# A nanobody against a mycobacterial glyoxalase

The surface this nanobody covers lies toward the C-terminal end of a glyoxalase from Mycobacterium sp. Root135. It consists of β-strands and adjoining loops, which mix hydrophobic and charged side chains. All structures and binding changes described here are computational predictions, not experimental observations.

Target sequence: MTDQLITSIQCVAVPVADQDRTKALFEEIGFTTTMDTELQPGFRWIELAAPAGHASIVEVLTGQELPTGVDTGIRLLTRDPRPATRDARAALAAKGLDVGEHLGWESVPLMFSFRDFDGNRLYVSQHG

Starting nanobody: EVQLVESGGGLVEAGGSLRLSCVASGLTGIIEIMAWFRQVPGQEREFVSHINSLGGSTYYADSVKGRFTISRDNAKNAMYLQMNELKPDDTAVYYCAAIIFDPSATSSDVFKSFWGQGTQVTVSS

Backbone model:
Amino acid sequence: MTDQLITSIQCVAVPVADQDRTKALFEEIGFTTTMDTELQPGFRWIELAAPAGHASIVEVLTGQELPTGVDTGIRLLTRDPRPATRDARAALAAKGLDVGEHLGWESVPLMFSFRDFDGNRLYVSQHG
Amino acid sequence: EVQLVESGGGLVEAGGSLRLSCVASGLTGIIEIMAWFRQVPGQEREFVSHINSLGGSTYYADSVKGRFTISRDNAKNAMYLQMNELKPDDTAVYYCAAIIFDPSATSSDVFKSFWGQGTQVTVSS
């Protein structure tokens, strides 16, 4: 453990057309904004962290090389009671987002996927 | 098509041991979770144990904790249930189940479940 070259992932990017809309979405499902600043004119950096997470989400304004509608591969974890996963799904569905059916059996973690406002696919799993 | 095939069931005396196997074939995605359930005729299917992908976290029903051990062999797409100190109350049809993630799916319903046909375990007194 102590001699590994890479130690962690600091952040992953999500391409968005409207940084404020997606910031509000992530805040509603439990993220806290840890940075929201214009690093250069026209270049706004929004960083969002979950309370227990080591990696952050960074919202990147979409452009020529950052298409929206991608499968991000990002897997978000909820706290371990099943109601937290069901509540997260309900909040996303209430925003009119494309939210998949949650799959899970007794004592097996719930999981589902959704597409954000820009069509990017993300995944949610109950902590297990 | 995805198929789950259980084996290793049989008749055993109370206090004995059995080892169940479940082999997955025809995979169209990545196995996220494999699980064992059991069912006695006329009763609801009961959770026994599950194991997350890559031989990760394991969970057990209270009724089997300390007696049963779940494991995976990723190279063989196989899951095992080592059952020790068997009791007559463990008599049931044991089912293998899997949740498979299809990253190529176009809809948001990317997780699908599959079930085996079951293997009978009978524990005599």
């Amino acid at each position: 453990m102590t001699d590994q070259l890479i130690t962690s992932i600091q952040c992953v990017a999500v391409p968005v057309a409207d940084q404020d809309r997606t910031k509000a979405l992530f805040e509603e499902i439990g993220f806290t904004t840890t940075m929201d600043t214009e690093l250069q004119p026209g270049f706004r950096w929004i960083e969002l962290a979950a309370p227990a997470g080591h990696a952050s989400i960074v919202e990147v304004l979409t452009g020529q090389e950052l298409p929206t509608g991608v499968d991000t591969g990002i897997r978000l974890l909820t706290r371990d009671p099943r109601p937290a996963t069901r509540d997260a799904r309900a909040a996303l569905a209430a925003k009119g987002l494309d939210v998949g059916e949650h799959l899970g059996w007794e004592s097996v973690p719930l999981m589902f996927s959704f597409r954000d406002f820009d069509g990017n696919r993300l995944y949610v799993s109950q902590h297990g | 098509e995805v198929q789950l095939v259980e084996s290793g069931g049989g008749l055993v005396e109370a206090g004995g041991s059995l080892r169940l196997s479940c082999v997955a074939s025809g995979l169209t995605g990545i196995i996220e979770i494999m699980a064992w359930f059991r069912q006695v005729p006329g009763q609801e299917r009961e959770f026994v144990s599950h194991i997350n992908s890559l031989g990760g976290s394991t969970y057990y029903a209270d009724s089997v904790k300390g007696r049963f051990t779940i494991s995976r062999d990723n190279a063989k797409n196989a899951m095992y249930l080592q059952m020790n100190e068997l009791k007559p109350d463990d008599t049931a049809v044991y089912y293998c189940a899997a949740i498979i993630f299809d990253p190529s799916a176009t809809s948001s319903d990317v997780f699908k479940s599959f079930w085996g046909q079951g293997t009978q375990v009978t524990v005599s007194s």

Residues are numbered sequentially along each chain, without an antibody numbering scheme. Initially, the binder's CDR3 lies against target Leu103, Trp105, Met111 and Tyr123 and hydrogen-bonds to Asp98 and Arg121. CDR1 forms a salt bridge with target Arg75, while CDR2 reaches Ser107 and Gly128. Each candidate is compared with the current lead, which at first is this starting design.

## 1. I33V

The CDR1 mutation I33V leaves predicted affinity essentially unchanged. Isoleucine touches target Val108, Pro109 and Met111, whereas the shorter valine reaches only Val108. The lost packing appears to matter little, and the starting design remains the lead.

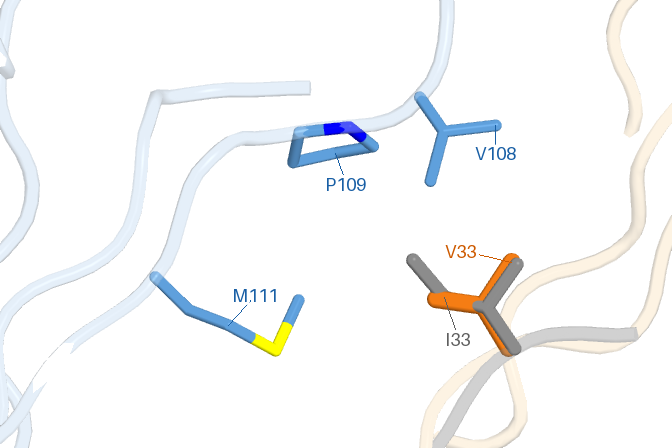
I33V beside target Val108, Pro109 and Met111, with the old side chain gray, the new one orange and target residues blue. Only one of the repeated predictions is pictured each time, with dashes for its possible hydrogen bonds; some don't hold up in repeat predictions, and the text doesn't count them.

## 2. H50M and D109K

Together, H50M in CDR2 and D109K in CDR3 are predicted to impair binding. In the lead, binder His50 and Asp109 hydrogen-bond to the target backbone at Ser107 and Glu101, respectively. Methionine is a poor hydrogen-bonding partner and lysine reverses a charge, but the candidate cannot be placed reliably enough to test either explanation. It is dropped.

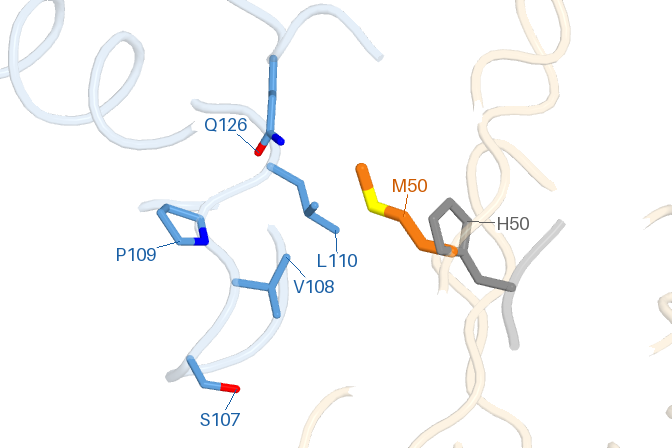
H50M near target Ser107, Val108 and Pro109.

## 3. H50T and D109S

With H50T and D109S, predicted affinity is far lower. Both replacements are polar but small, and may fall short of the same backbone groups. The modelled complex is again uncertain, and neither position can be blamed alone. The lead stands.

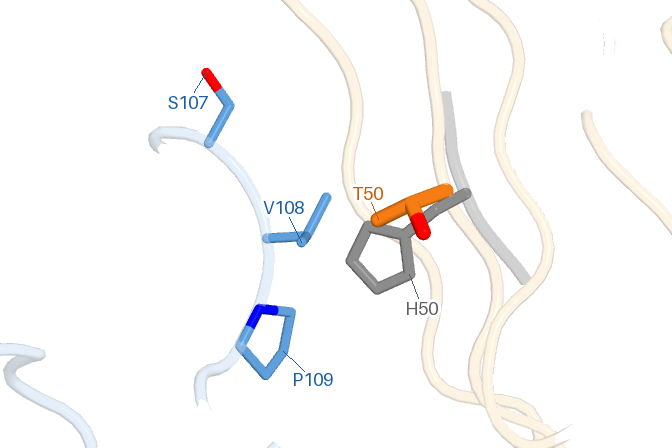
H50T near target Ser107, Val108 and Pro109.

## 4. V110L

The V110L candidate is expected to be a weaker binder and is discarded. Binder Val110 in CDR3 rests against target Tyr123. A longer side chain may fit poorly there, although no dependable structure shows this.

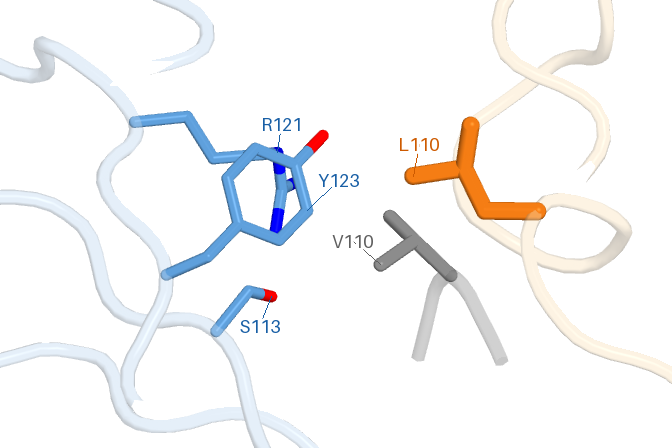
V110L near target Ser113, Arg121 and Tyr123.

## 5. I30R, I33R, F101L and K112L

Combining I30R and I33R in CDR1 with F101L and K112L in CDR3 is predicted to improve binding. Binder Arg33 keeps only Met111 among isoleucine's target partners, and Arg30 brings a like charge near target Arg75. Binder Leu101 preserves the packing on target Tyr123, while Leu112, like the lysine, only grazes Leu103.

Elsewhere, binder Leu54 meets target Arg75 and binder His50 loses its hydrogen bond. These contacts do not readily explain the gain. All four mutations pass into the new lead.

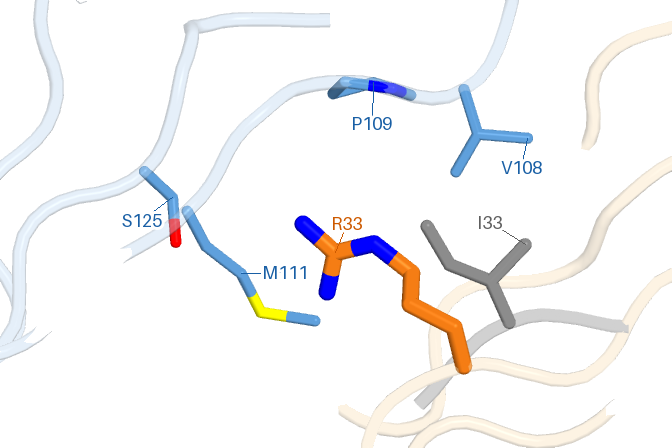
I33R beside target Val108, Pro109, Met111 and Ser125.

## 6. Y59T and L112R

Predicted affinity is higher with Y59T and L112R, and both are carried forward. In CDR2, threonine gives up tyrosine's packing and backbone hydrogen bond at target Gly128. Binder Arg33 and Asn52 now bond to that backbone instead, and Arg33 also reaches target Ser125. Removing the ring plausibly makes room for them. Binder Arg112 remains peripheral.

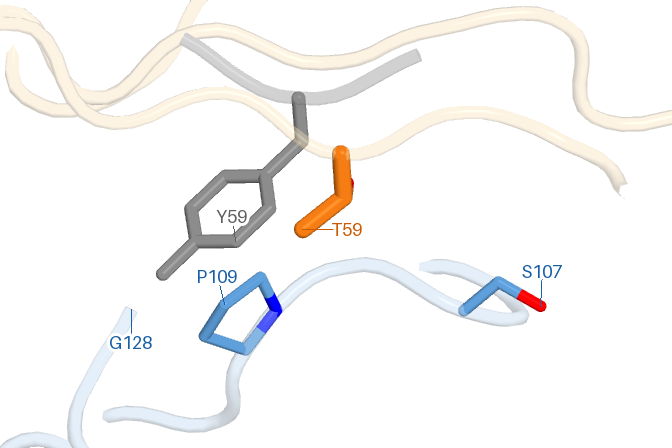
Y59T near target Ser107, Pro109 and Gly128.

## 7. T59Y

The reversion T59Y is predicted to impair binding. Tyrosine reclaims target Gly128, and the hydrogen bonds just gained by binder Arg33 and Asn52 disappear. This isolates a benefit of Thr59, which is retained: a residue with good contacts of its own may still exclude better ones.

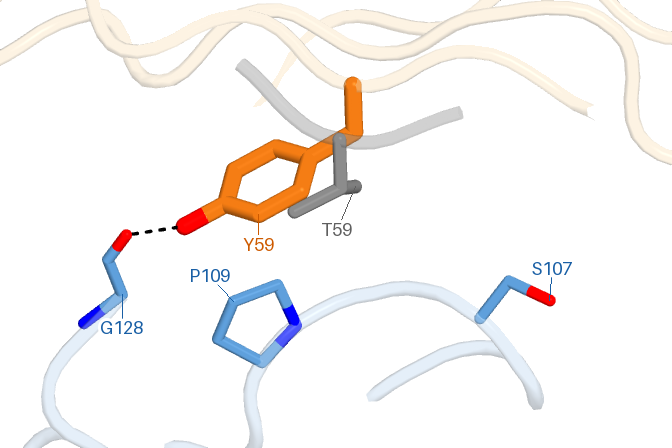
T59Y near target Ser107, Pro109 and Gly128.

## 8. F111N

F111N in CDR3 gives a lower predicted affinity. The phenylalanine spans target Leu103, Met111, Phe112 and Tyr123, but asparagine touches only Leu103. A small polar amide is probably a poor match for this hydrophobic patch, so the lead keeps its ring.

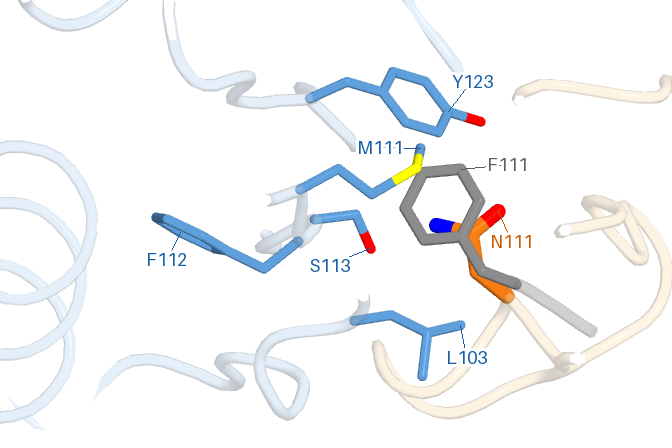
F111N among target Leu103, Met111, Phe112 and Tyr123.

## 9. R33I, L101H, T106E and S108N

A candidate carrying R33I, L101H, T106E and S108N is expected to be a weaker binder. Binder His101 adds a hydrogen bond to target Tyr123, binder Asn108 adds bonds to Ser113 and Arg121, and Glu106 finds no lasting partner. Meanwhile, target Gly128 loses its bonds from binder positions 33 and 52. New hydrogen bonds evidently guarantee no net gain, and the set is rejected.

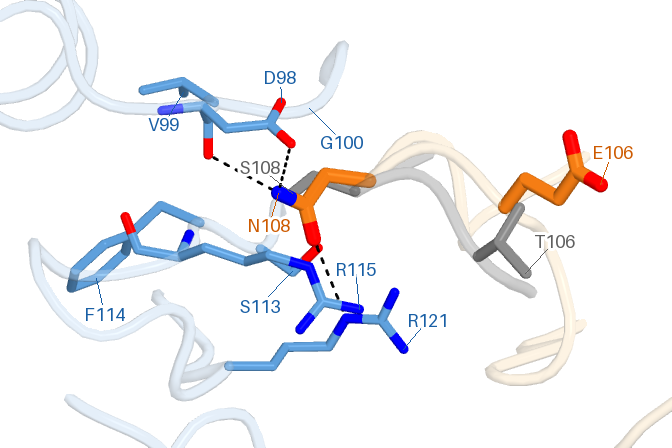
S108N and T106E near target Asp98, Ser113, Arg115 and Arg121.

## 10. I99Y

I99Y in CDR3 makes no appreciable difference to predicted binding. Tyrosine preserves packing on target Leu103 and Trp105, loses Met111, and hydrogen-bonds to the Gly104 backbone. Binder Arg33 also shifts its bond from target Gly128 to Pro109. Gains and losses seem to balance, and the lead keeps Ile99.

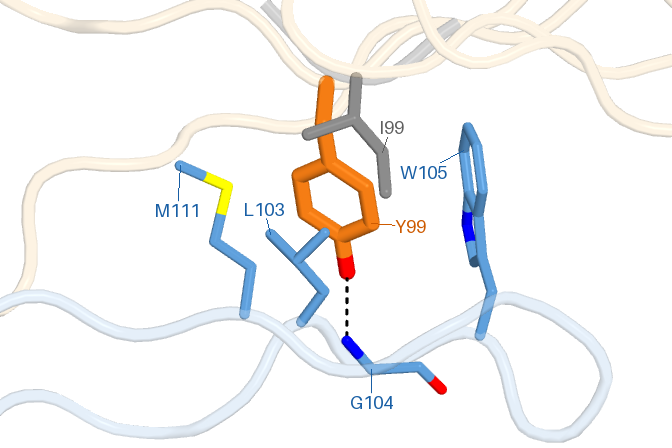
I99Y beside target Leu103, Gly104, Trp105 and Met111.

## 11. F111L

Predicted affinity is lower with F111L, which is not adopted. Leucine retains target Leu103, Met111 and Phe112 but misses Tyr123. As with asparagine here, binder Arg33 and Asn52 lose their bonds to target Gly128. Hydrophobicity alone appears insufficient, and the ring's size and shape probably help seat the binder.

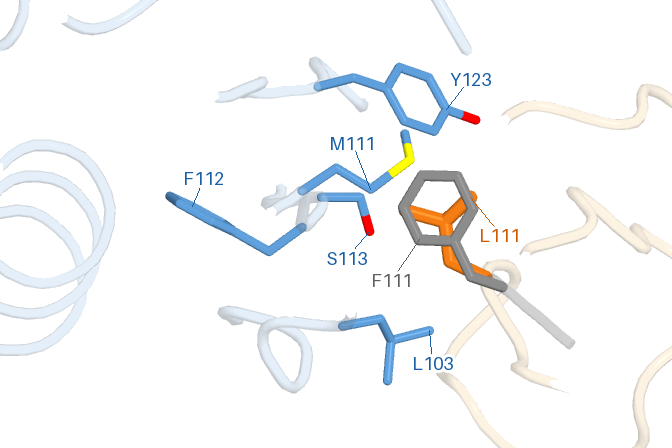
F111L among target Leu103, Met111, Phe112 and Tyr123.

## 12. S113G

S113G in CDR3 is predicted to improve binding and becomes part of the current lead. Serine lies against target Trp105, whereas glycine scarcely contacts it. The binder's framework then engages differently: Phe37 moves from target Trp105 to Val108, and Phe47 gains packing and a backbone hydrogen bond with target Glu106. Removing a side chain may let this target loop settle more favorably.

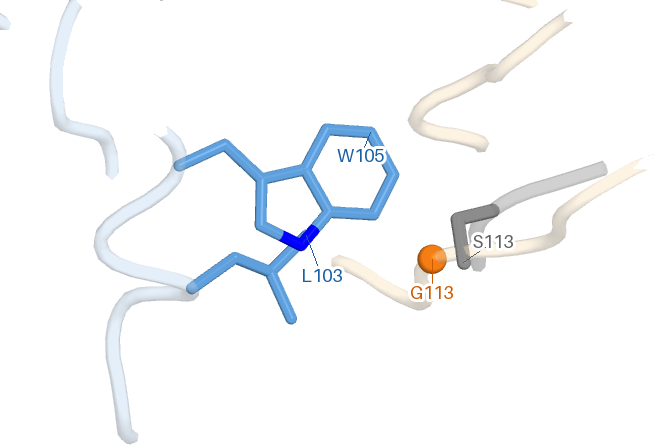
S113G beside target Leu103 and Trp105.

## 13. R33I and G113A

The pair R33I and G113A yields a lower predicted affinity and is set aside. Binder Ile33 keeps arginine's packing but cannot hydrogen-bond to target Gly128. Binder Ala113 presses on target Leu103 and Trp105, and the newly gained framework contacts vanish. This fits a preference for glycine, although the two effects are not separated.

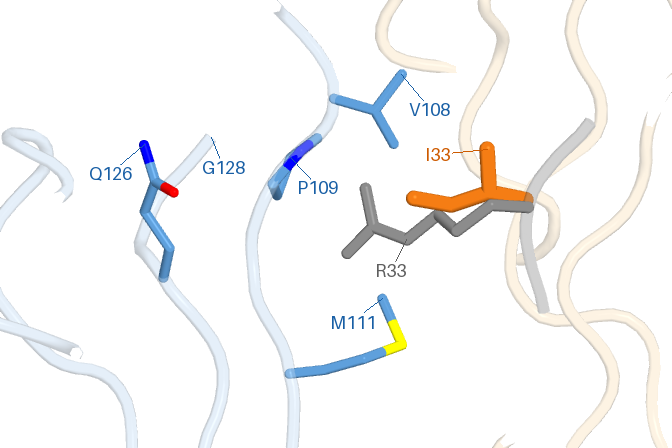
R33I near target Val108, Pro109, Met111 and Gly128.

## 14. N52F

N52F in CDR2 is expected to make a weaker binder. Asparagine hydrogen-bonds to the backbone of target Gly128, while phenylalanine has no polar side-chain group and makes no lasting contact. Binder Arg33 loses Gly128 too, suggesting that the two residues support each other. Asn52 stays.

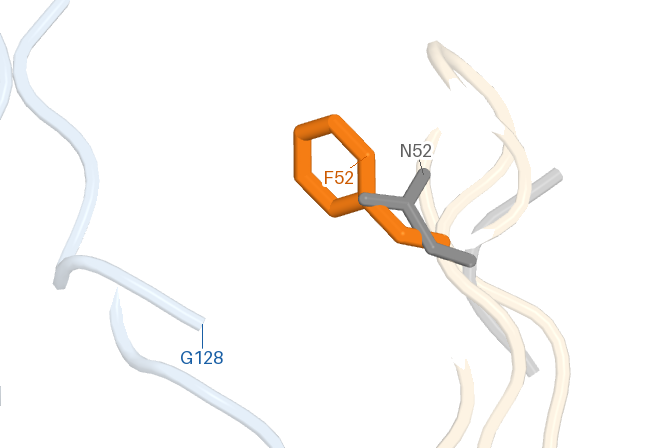
N52F near target Gly128.

## 15. R33G, N52R, L54I and S108I

Introducing R33G, N52R, L54I and S108I is predicted to impair binding. Binder Gly33 and Ile54 make no persistent contact, and Arg52 bonds to the target backbone at Gln126 instead of Gly128. Binder Ile108 packs more widely than serine but forfeits its hydrogen bonds to target Asp98, while neighboring CDR3 backbone bonds to Arg121 are lost. Any of these changes could contribute, and none is kept.

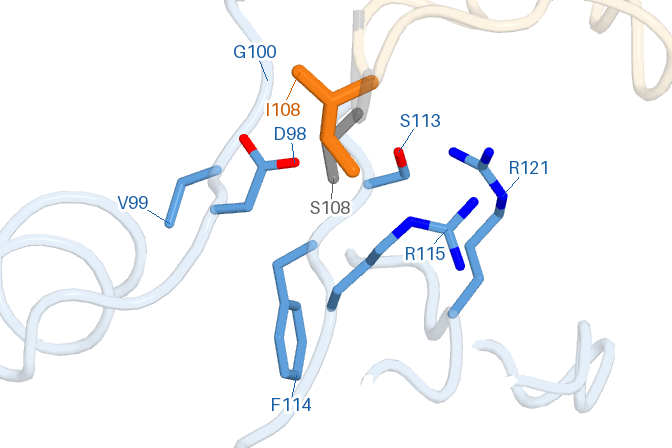
S108I near target Asp98, Val99, Ser113 and Arg121.

## 16. G55D and T106R

With G55D in CDR2 and T106R in CDR3, predicted affinity is about level. Neither new side chain holds a target contact, and the original residues make little or none. These charges probably face solvent, and the lead is unchanged.

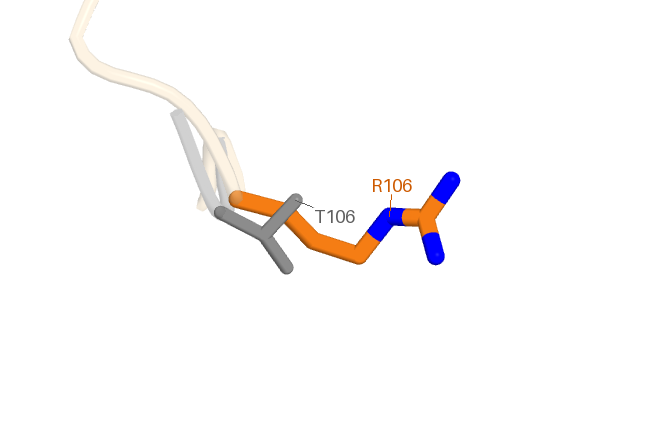
T106R, with no target residue close enough to be drawn.

## 17. S107W

Predicted affinity is far lower after S107W in CDR3. The backbone hydrogen bond to target Arg121 survives, while binder Arg33 and Asn52 lose some packing. The contacts do not account for so large a drop, although the bulky indole might strain the loop. Serine is retained.

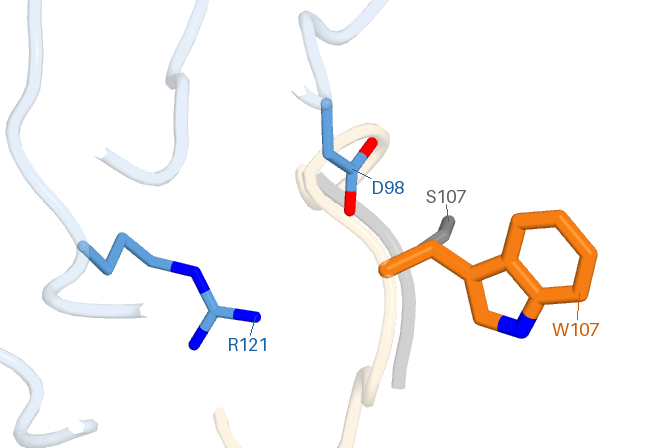
S107W near target Asp98 and Arg121.

## The resulting design

Candidate 12 is the best overall, carrying I30R, I33R, Y59T, F101L, K112R and S113G. It is expected to be a far stronger binder than the starting design, with moderate confidence in the modelled interface.

Final nanobody: EVQLVESGGGLVEAGGSLRLSCVASGLTGRIERMAWFRQVPGQEREFVSHINSLGGSTTYADSVKGRFTISRDNAKNAMYLQMNELKPDDTAVYYCAAIILDPSATSSDVFRGFWGQGTQVTVSS

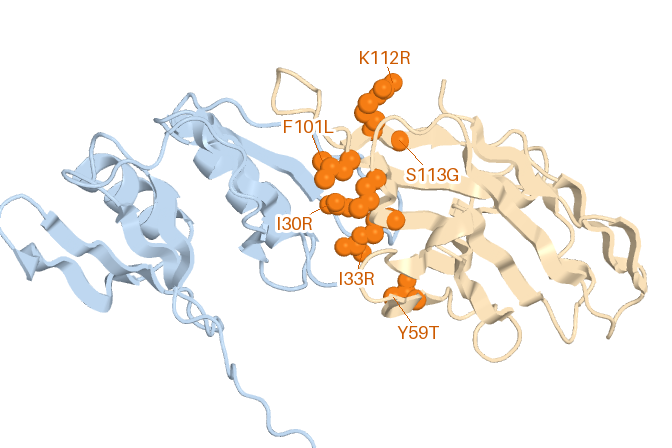
The final complex, with the target pale blue, the binder pale orange and side chains that differ from the start as orange spheres.

## What this target wants from a binder

The predictions favor hydrophobic coverage of the target's Leu103, Trp105, Met111, Phe112 and Tyr123. Binder Phe111 is preferred over leucine or asparagine, while position 99 accepts isoleucine or tyrosine. Binder Leu101 and Trp115 add packing, and Glu32 pairs with target Arg75.

Around this patch, the predictions favor polar groups that reach the target backbone, notably binder Arg33 and Asn52 at Gly128. Small residues appear to make room: threonine at binder position 59 and glycine at 113. Binder Ser108 bonds to target Asp98, and the adjacent backbone engages Arg121.

The changes to avoid, on these predictions, are aromatic bulk at binder positions 52, 59 and 107, leucine at 110, and replacing His50 and Asp109 together. Additional contacts are worth judging by what they displace.